The target is a DUF2383 domain-containing protein from Gammaproteobacteria: MGYSGWTQSTQLSAAEARLLHGAYTVCVSAEQFFCRATQQVASSNLRYKFIQLATLHREAAQRLPGTGAQPTKVIDVNNELAAVQFWYLHQTATLPEQALQQPALTELSGLLQQQLRVLRRLTATLRSKPARVALAQLVAELQISNDQLQPLLKELPVTRQ

The starting design is an 81-residue minibinder: DEPESAMEMVQAAARMVKRSPALKALEVMRDQLPDLIEVLREKAENSDSEERARAYEEAIKKAEDTFNEAERAVLEKRRRQ

The predicted pose of the binder on its target:
Amino acid sequence: MGYSGWTQSTQLSAAEARLLHGAYTVCVSAEQFFCRATQQVASSNLRYKFIQLATLHREAAQRLPGTGAQPTKVIDVNNELAAVQFWYLHQTATLPEQALQQPALTELSGLLQQQLRVLRRLTATLRSKPARVALAQLVAELQISNDQLQPLLKELPVTRQ
Amino acid sequence: DEPESAMEMVQAAARMVKRSPALKALEVMRDQLPDLIEVLREKAENSDSEERARAYEEAIKKAEDTFNEAERAVLEKRRRQ
Repeated sequence: MGYSGWTQSTQLSAAEARLLHGAYTVCVSAEQFFCRATQQVASSNLRYKFIQLATLHREAAQRLPGTGAQPTKVIDVNNELAAVQFWYLHQTATLPEQALQQPALTELSGLLQQQLRVLRRLTATLRSKPARVALAQLVAELQISNDQLQPLLKELPVTRQ
Repeated sequence: DEPESAMEMVQAAARMVKRSPALKALEVMRDQLPDLIEVLREKAENSDSEERARAYEEAIKKAEDTFNEAERAVLEKRRRQ
């Protein structure tokens, strides 16, 4: 034990620590995906948005507490966090061999909405104030980026004429 | 809701395995599925109704099939590389 800001008024339960570790790993996985995906999209607007999404996830991971004390094995997995992480991990591993295409971009739109939903639920239910503040900041940034991303994704099939 | 969410996640994983993904993508899926199956088994055991337990067991069976498919695909891709 040795951290001060997290132990005095906002101790994490084991269950909360596991959920926050899940959020942390989602952020790490998302940052890796968006960094890699930047090289796969032709649209400069979409590429810039992917850079922003990579950055906000990297910064969120730096703010999330308790990562050094987390269990190395996920025993109480939140299904929605796991689904989000699986998607990011799989797509990152796929990108060197398969370009990011419209079906994956459509999946990404739904994935970000699912990610926002589960993070909001965590923010509302966690007792740790520093954890709630960190997640609330991520939720706010991700919501803004997702709102800006949606019209860019809808414009992709503009050449269907 | 929760058992249905688990089945949706497993079905998404199955679709990812069925695509012709990179070896590393298949290895990621294979490595993650045992932990997921363990969690789903605990959820099935702790269910407060027979319907919930059965729904989780269906998701478990699908996840086990997906793991076996991923393991087979990994071995096949390694043989070609």

The site is a largely helical target surface running from Asn79 past Phe86, Trp87 and His90 to Ala93, with Glu97 and Glu107 nearby. The binder meets it with its first two helices and their connecting loop. All structures and binding changes here are computed, not measured. Every substitution is in the binder, and each mutant is compared with the working design, the best so far.

The first mutant changes alanine 6 to serine and alanine 12 to tyrosine. In helix 1, Ala6 grazes target Asn79, while Ala12 has no consistent partner. Can this variant out-bind the starting design?

Prediction: No, it falls short. The model cannot place it reliably, and neither substitution can be singled out.

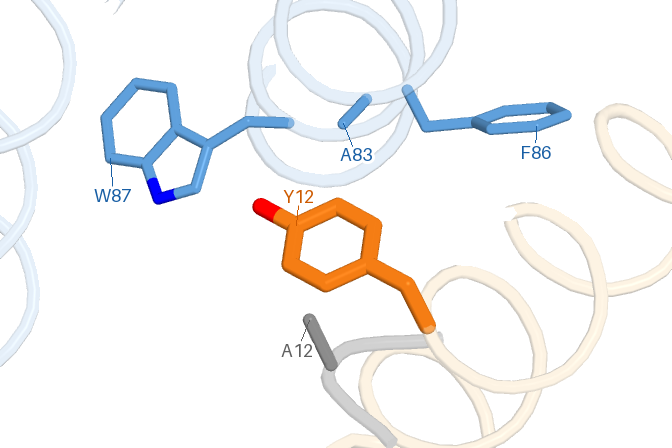
Alanine 12 to tyrosine near target Ala83, Phe86 and Trp87, with the old side chain gray, the new one orange and target residues blue. Each close-up shows one of several predicted models, with close polar atoms joined by dashes; the text goes by what most predictions agree on, which may be fewer bonds.

Helix 1's Met16 rests against target Trp87 and His90. Does changing methionine 16 to phenylalanine improve or worsen binding?

Prediction: It worsens it. No dependable pose emerges. A rigid ring may fit poorly where flexible methionine can bend around the target's rings.

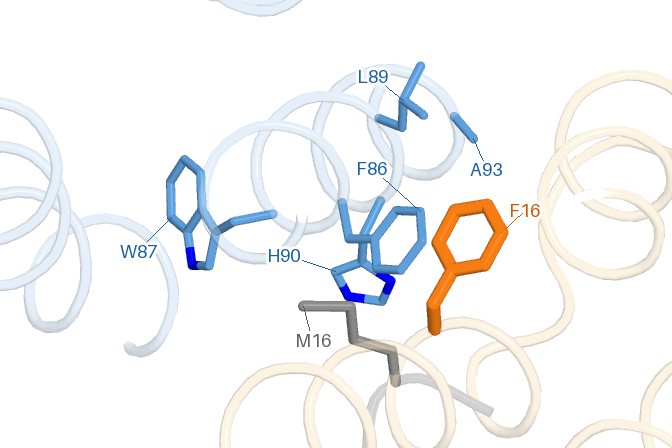
Methionine 16 to phenylalanine near target Phe86, Trp87 and His90.

In helix 2, Ala25 lies against target Ala93, and Glu38 makes no lasting contact. With alanine 25 to threonine and glutamate 38 to lysine, is affinity lost or gained?

Prediction: It loses affinity. The placement is uncertain. Branched threonine could crowd a close contact, but the charge reversal may also matter.

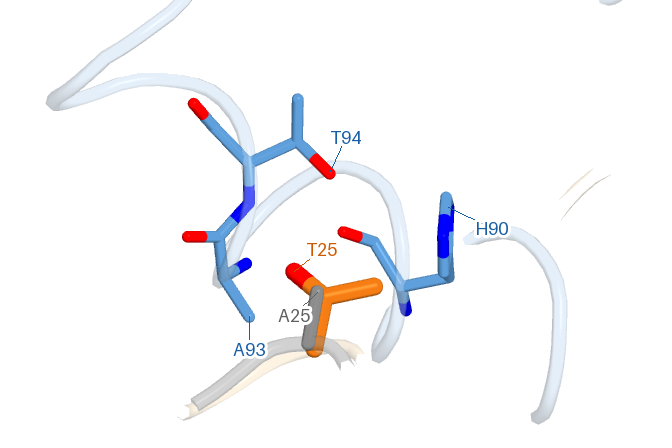
Alanine 25 to threonine, overlaid on the earlier pose, near target His90, Ala93 and Thr94.

Helix 1's Ser5 brushes target Asn79 and Glu80, while Met16 meets target Trp87 and His90. Would serine 5 to tyrosine with methionine 16 to glutamine make a stronger or weaker binder?

Prediction: Weaker. The complex is not reliably modelled. Glutamine's polar amide may suit the aromatic patch poorly, though tyrosine could also be responsible.

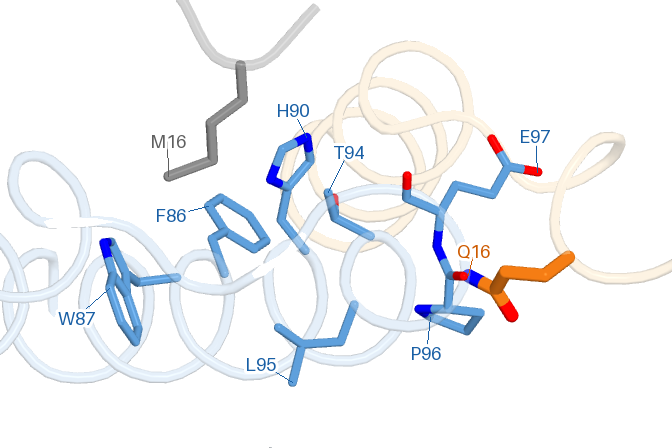
Methionine 16 to glutamine, overlaid on the earlier pose, near target Phe86, Trp87 and His90.

At that same light contact with target Asn79 and Glu80, is serine 5 to arginine a gain or a loss?

Prediction: Seemingly a loss. Arginine could in principle pair with Glu80, but no trustworthy pose appears. Perhaps this position has little room for large side chains.

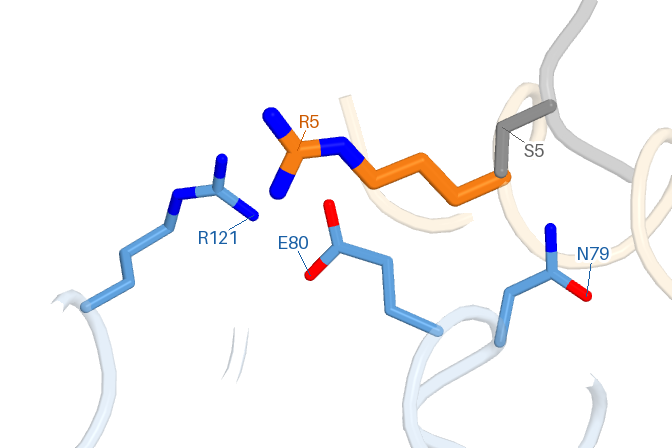
Serine 5 to arginine near target Asn79, Glu80 and Arg121.

Ala6 skims target Asn79, and helix 1's Arg19 forms a salt bridge with target Glu107. Can alanine 6 to leucine with arginine 19 to tyrosine beat the working design?

Prediction: No, it falls short. Its position on the target is unclear. Tyrosine cannot supply the salt bridge's positive charge, a plausible cost, although leucine's effect is not separated.

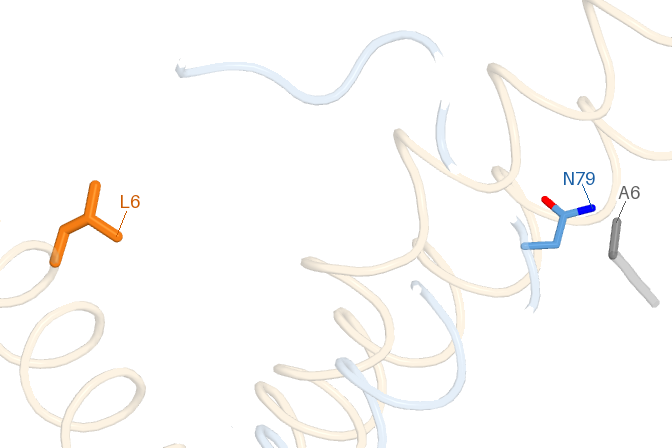
Alanine 6 to leucine, overlaid on the earlier pose, beside target Asn79.

In helix 2, Leu40 has no regular target contact, and Lys43 just reaches target Val77 and Asn79. Do leucine 40 to histidine and lysine 43 to glutamine improve or worsen binding?

Prediction: They worsen it. The model settles on no clear arrangement, and such sparse original contacts do not explain why.

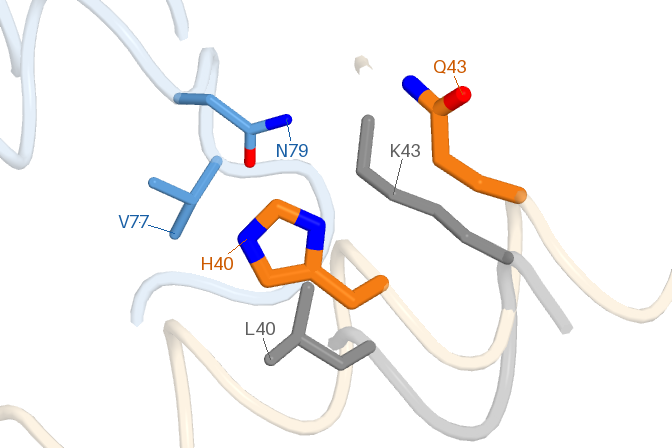
Leucine 40 to histidine and lysine 43 to glutamine, overlaid on the earlier pose, with target Val77 and Asn79.

Early in helix 2, Lys24 grazes target Ala93 and Ala25 sits against it. With lysine 24 to phenylalanine and alanine 25 to serine, is affinity lost or gained?

Prediction: It gains a great deal, and this becomes the working design. Phe24 leans on Ala93, while Ser25 contacts target Phe86 and His90 and hydrogen-bonds to the latter.

The binder shifts, bringing its Ala13, Val17 and Val28 against Phe86. Its Ala22, Met29 and Gln32 release target Glu97, His90 and Phe86, respectively. Nonpolar packing around Phe86 and the new hydrogen bond probably help, but neither substitution can claim the credit alone.

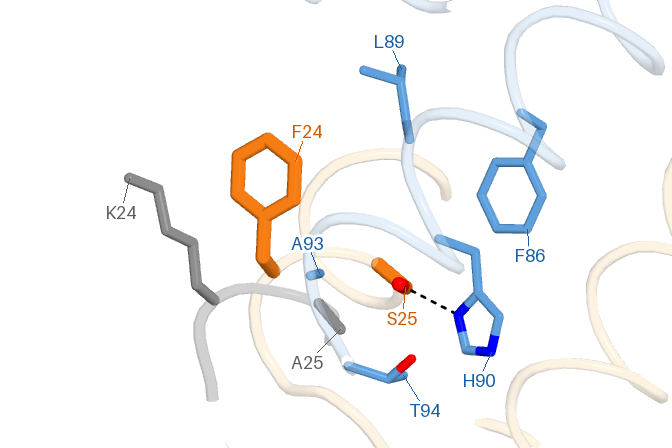
Lysine 24 to phenylalanine and alanine 25 to serine near target Phe86, His90 and Ala93.

Met16 now nestles against target Phe86, Trp87 and His90, with a backbone hydrogen bond to His90. In this setting, would methionine 16 to phenylalanine make a stronger or weaker binder?

Prediction: Much weaker. No credible pose is found, again suggesting that this aromatic cluster prefers a pliable chain to another ring.

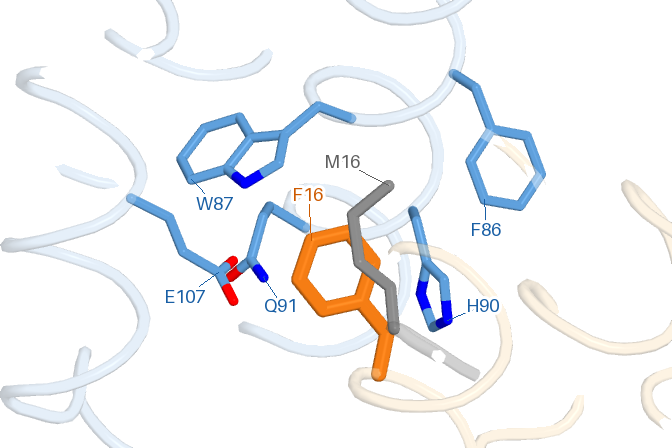
Methionine 16 to phenylalanine with target Phe86, Trp87, His90 and Glu107.

The binder's loop residue Ala22 lightly touches target Ala93 and Thr94. Is alanine 22 to asparagine a gain or a loss?

Prediction: Seemingly a gain, and it is carried forward. Asn22 hydrogen-bonds to target His90. The likely benefit is a polar link that alanine's methyl group cannot make.

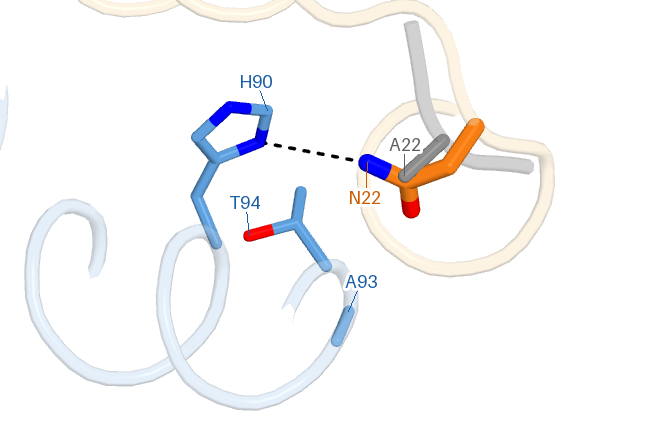
Alanine 22 to asparagine near target His90, Ala93 and Thr94.

Helix 1's Ala13 contacts target Phe86, and Met16 still meets target Phe86, Trp87 and His90. Can alanine 13 to valine with methionine 16 to phenylalanine out-bind the working design?

Prediction: No, it falls far short. The pose moves. Val13 holds Phe86, while Phe16 keeps Trp87 and His90 but trades Phe86 for target Glu107. Binder Glu2 gains a salt bridge to target Arg121, and Ser5 a hydrogen bond to target Val77's backbone. These additions apparently cannot offset a poorer central fit.

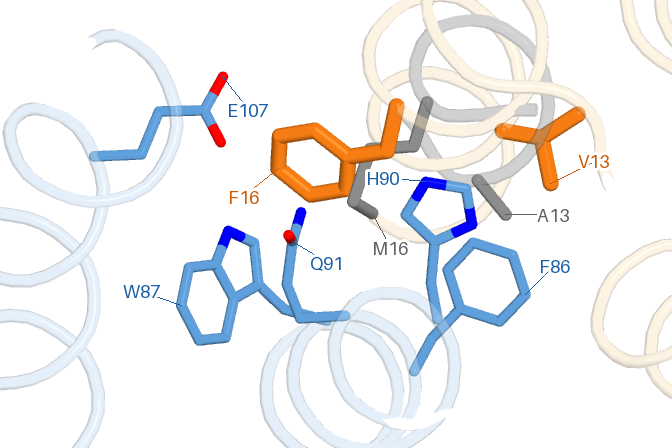
Alanine 13 to valine and methionine 16 to phenylalanine near target Phe86, Trp87 and His90.

Helix 1's Met9 lies across target Ile75, Asn79, Ala82 and Ala83, and Phe24 rests on target Ala93. Do methionine 9 to leucine and phenylalanine 24 to asparagine improve or worsen binding?

Prediction: They improve it greatly, and both are kept. Leu9 exchanges Ile75 for target Phe86, and Asn24 still touches Ala93, so that contact needs no ring.

As the pose shifts, binder Ser20 takes over hydrogen bonding to target His90 from Asn22 and Ser25. Asn22 bonds to Ala93's backbone instead, binder Pro21 meets target Thr94, and binder Val17 leaves Phe86. Leucine's fit and the reseated loop may both contribute.

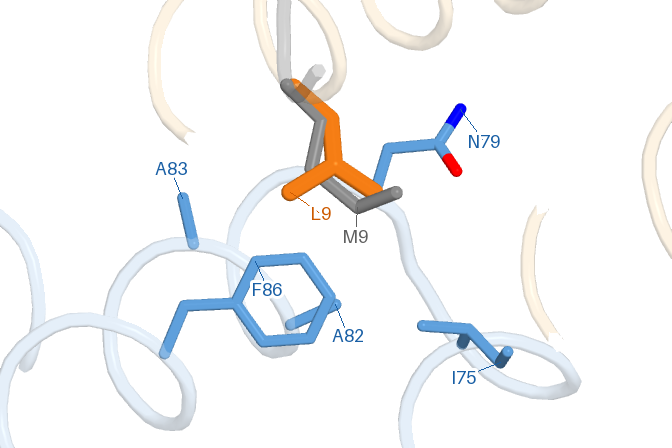
Methionine 9 to leucine with target Ile75, Asn79, Ala82, Ala83 and Phe86.

In helix 2, Ser25 now touches target Ala93, and Val39 touches target Ile75. With serine 25 to alanine and valine 39 to isoleucine, is affinity lost or gained?

Prediction: Neither, so the working design stays. Ala25 keeps Ala93, and Ile39 adds target Asp76, while binder Leu36 loses target Phe86. Serine's hydroxyl may be dispensable in this pose, or small effects may cancel.

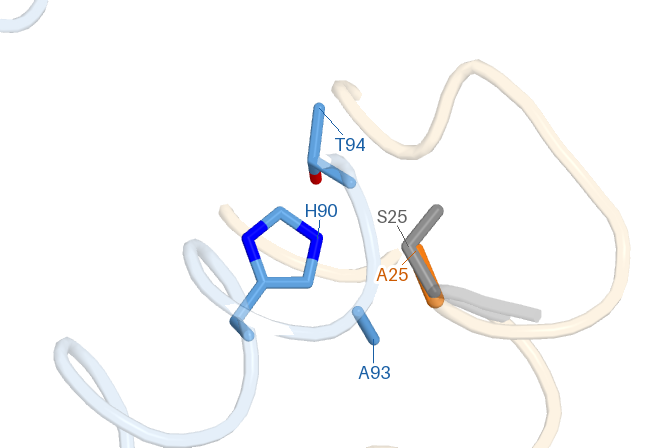
Serine 25 to alanine near target His90, Ala93 and Thr94.

Met16 remains against target Phe86, Trp87 and His90, while helix 2's Leu36 spans target Ile75 and Phe86. Would methionine 16 to phenylalanine with leucine 36 to phenylalanine make a stronger or weaker binder?

Prediction: Much weaker. The model cannot dock it convincingly. Phe16 is the likely culprit given its history, leaving Phe36's own effect unknown.

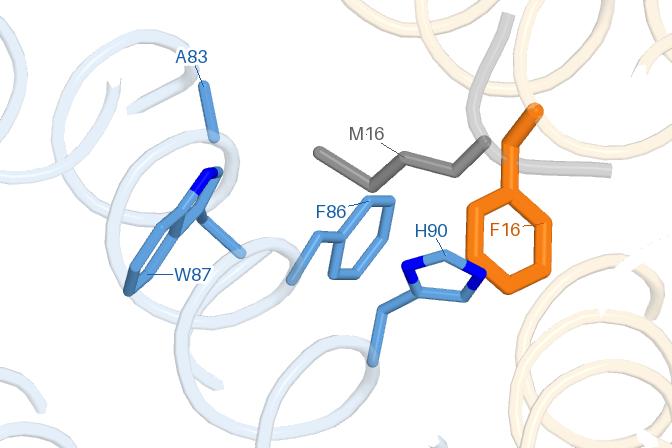
Methionine 16 to phenylalanine, overlaid on the earlier pose, near target Ala83, Phe86, Trp87 and His90.

Ala6 still grazes target Asn79, and Met16 keeps its aromatic neighbours. Is alanine 6 to serine with methionine 16 to phenylalanine a gain or a loss?

Prediction: Seemingly a large loss. The pose is unresolved. The ring at 16 is again suspect, although Ser6 is never tested alone.

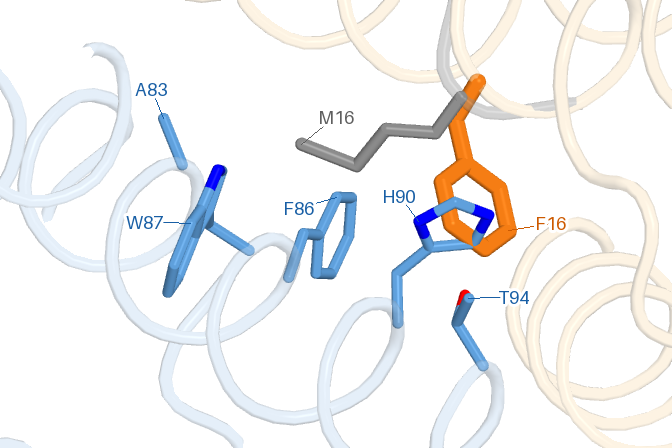
Methionine 16 to phenylalanine, overlaid on the earlier pose, with target Phe86, Trp87, His90 and Thr94.

The best design overall carries Leu9, Asn22, Asn24 and Ser25. Its interface is confidently modelled, and it is predicted to bind far better than the start.

Its sequence is: DEPESAMELVQAAARMVKRSPNLNSLEVMRDQLPDLIEVLREKAENSDSEERARAYEEAIKKAEDTFNEAERAVLEKRRRQ

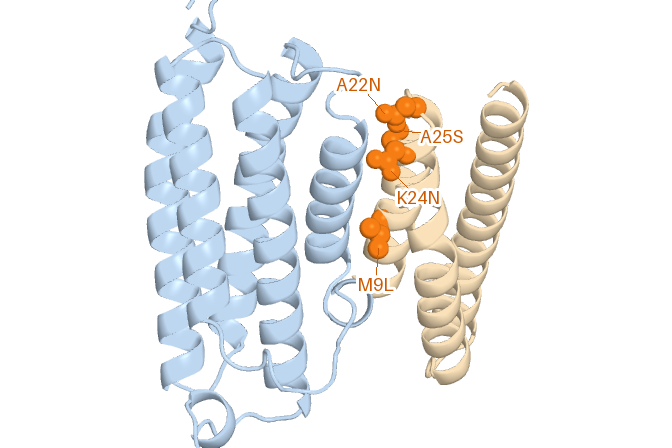
The final complex, with the target pale blue, the binder pale orange and side chains that differ from the start as orange spheres.

For this target, the predictions favor mostly nonpolar, non-aromatic side chains around its Phe86, supplied by binder Leu9, Ala13, Met16, Met29 and Leu36. Flexible Met16 also reaches target Trp87 and His90, while binder Leu36 and Val39 cover target Ile75.

In the binder's loop, they favor small polar residues: Ser20 for target His90 and Asn22 for target Ala93's backbone. Serine or alanine appears to suit binder position 25. At the edges, the favored design has salt bridges from its Arg19 to target Glu107 and its Asp35 to target Lys73, and a hydrogen bond from its Ser5 to target Asn79.

The clearest substitution to avoid is phenylalanine at binder position 16, followed by arginine at position 5. Both lower predicted binding on their own, whereas the other unfavorable substitutions appear only in pairs.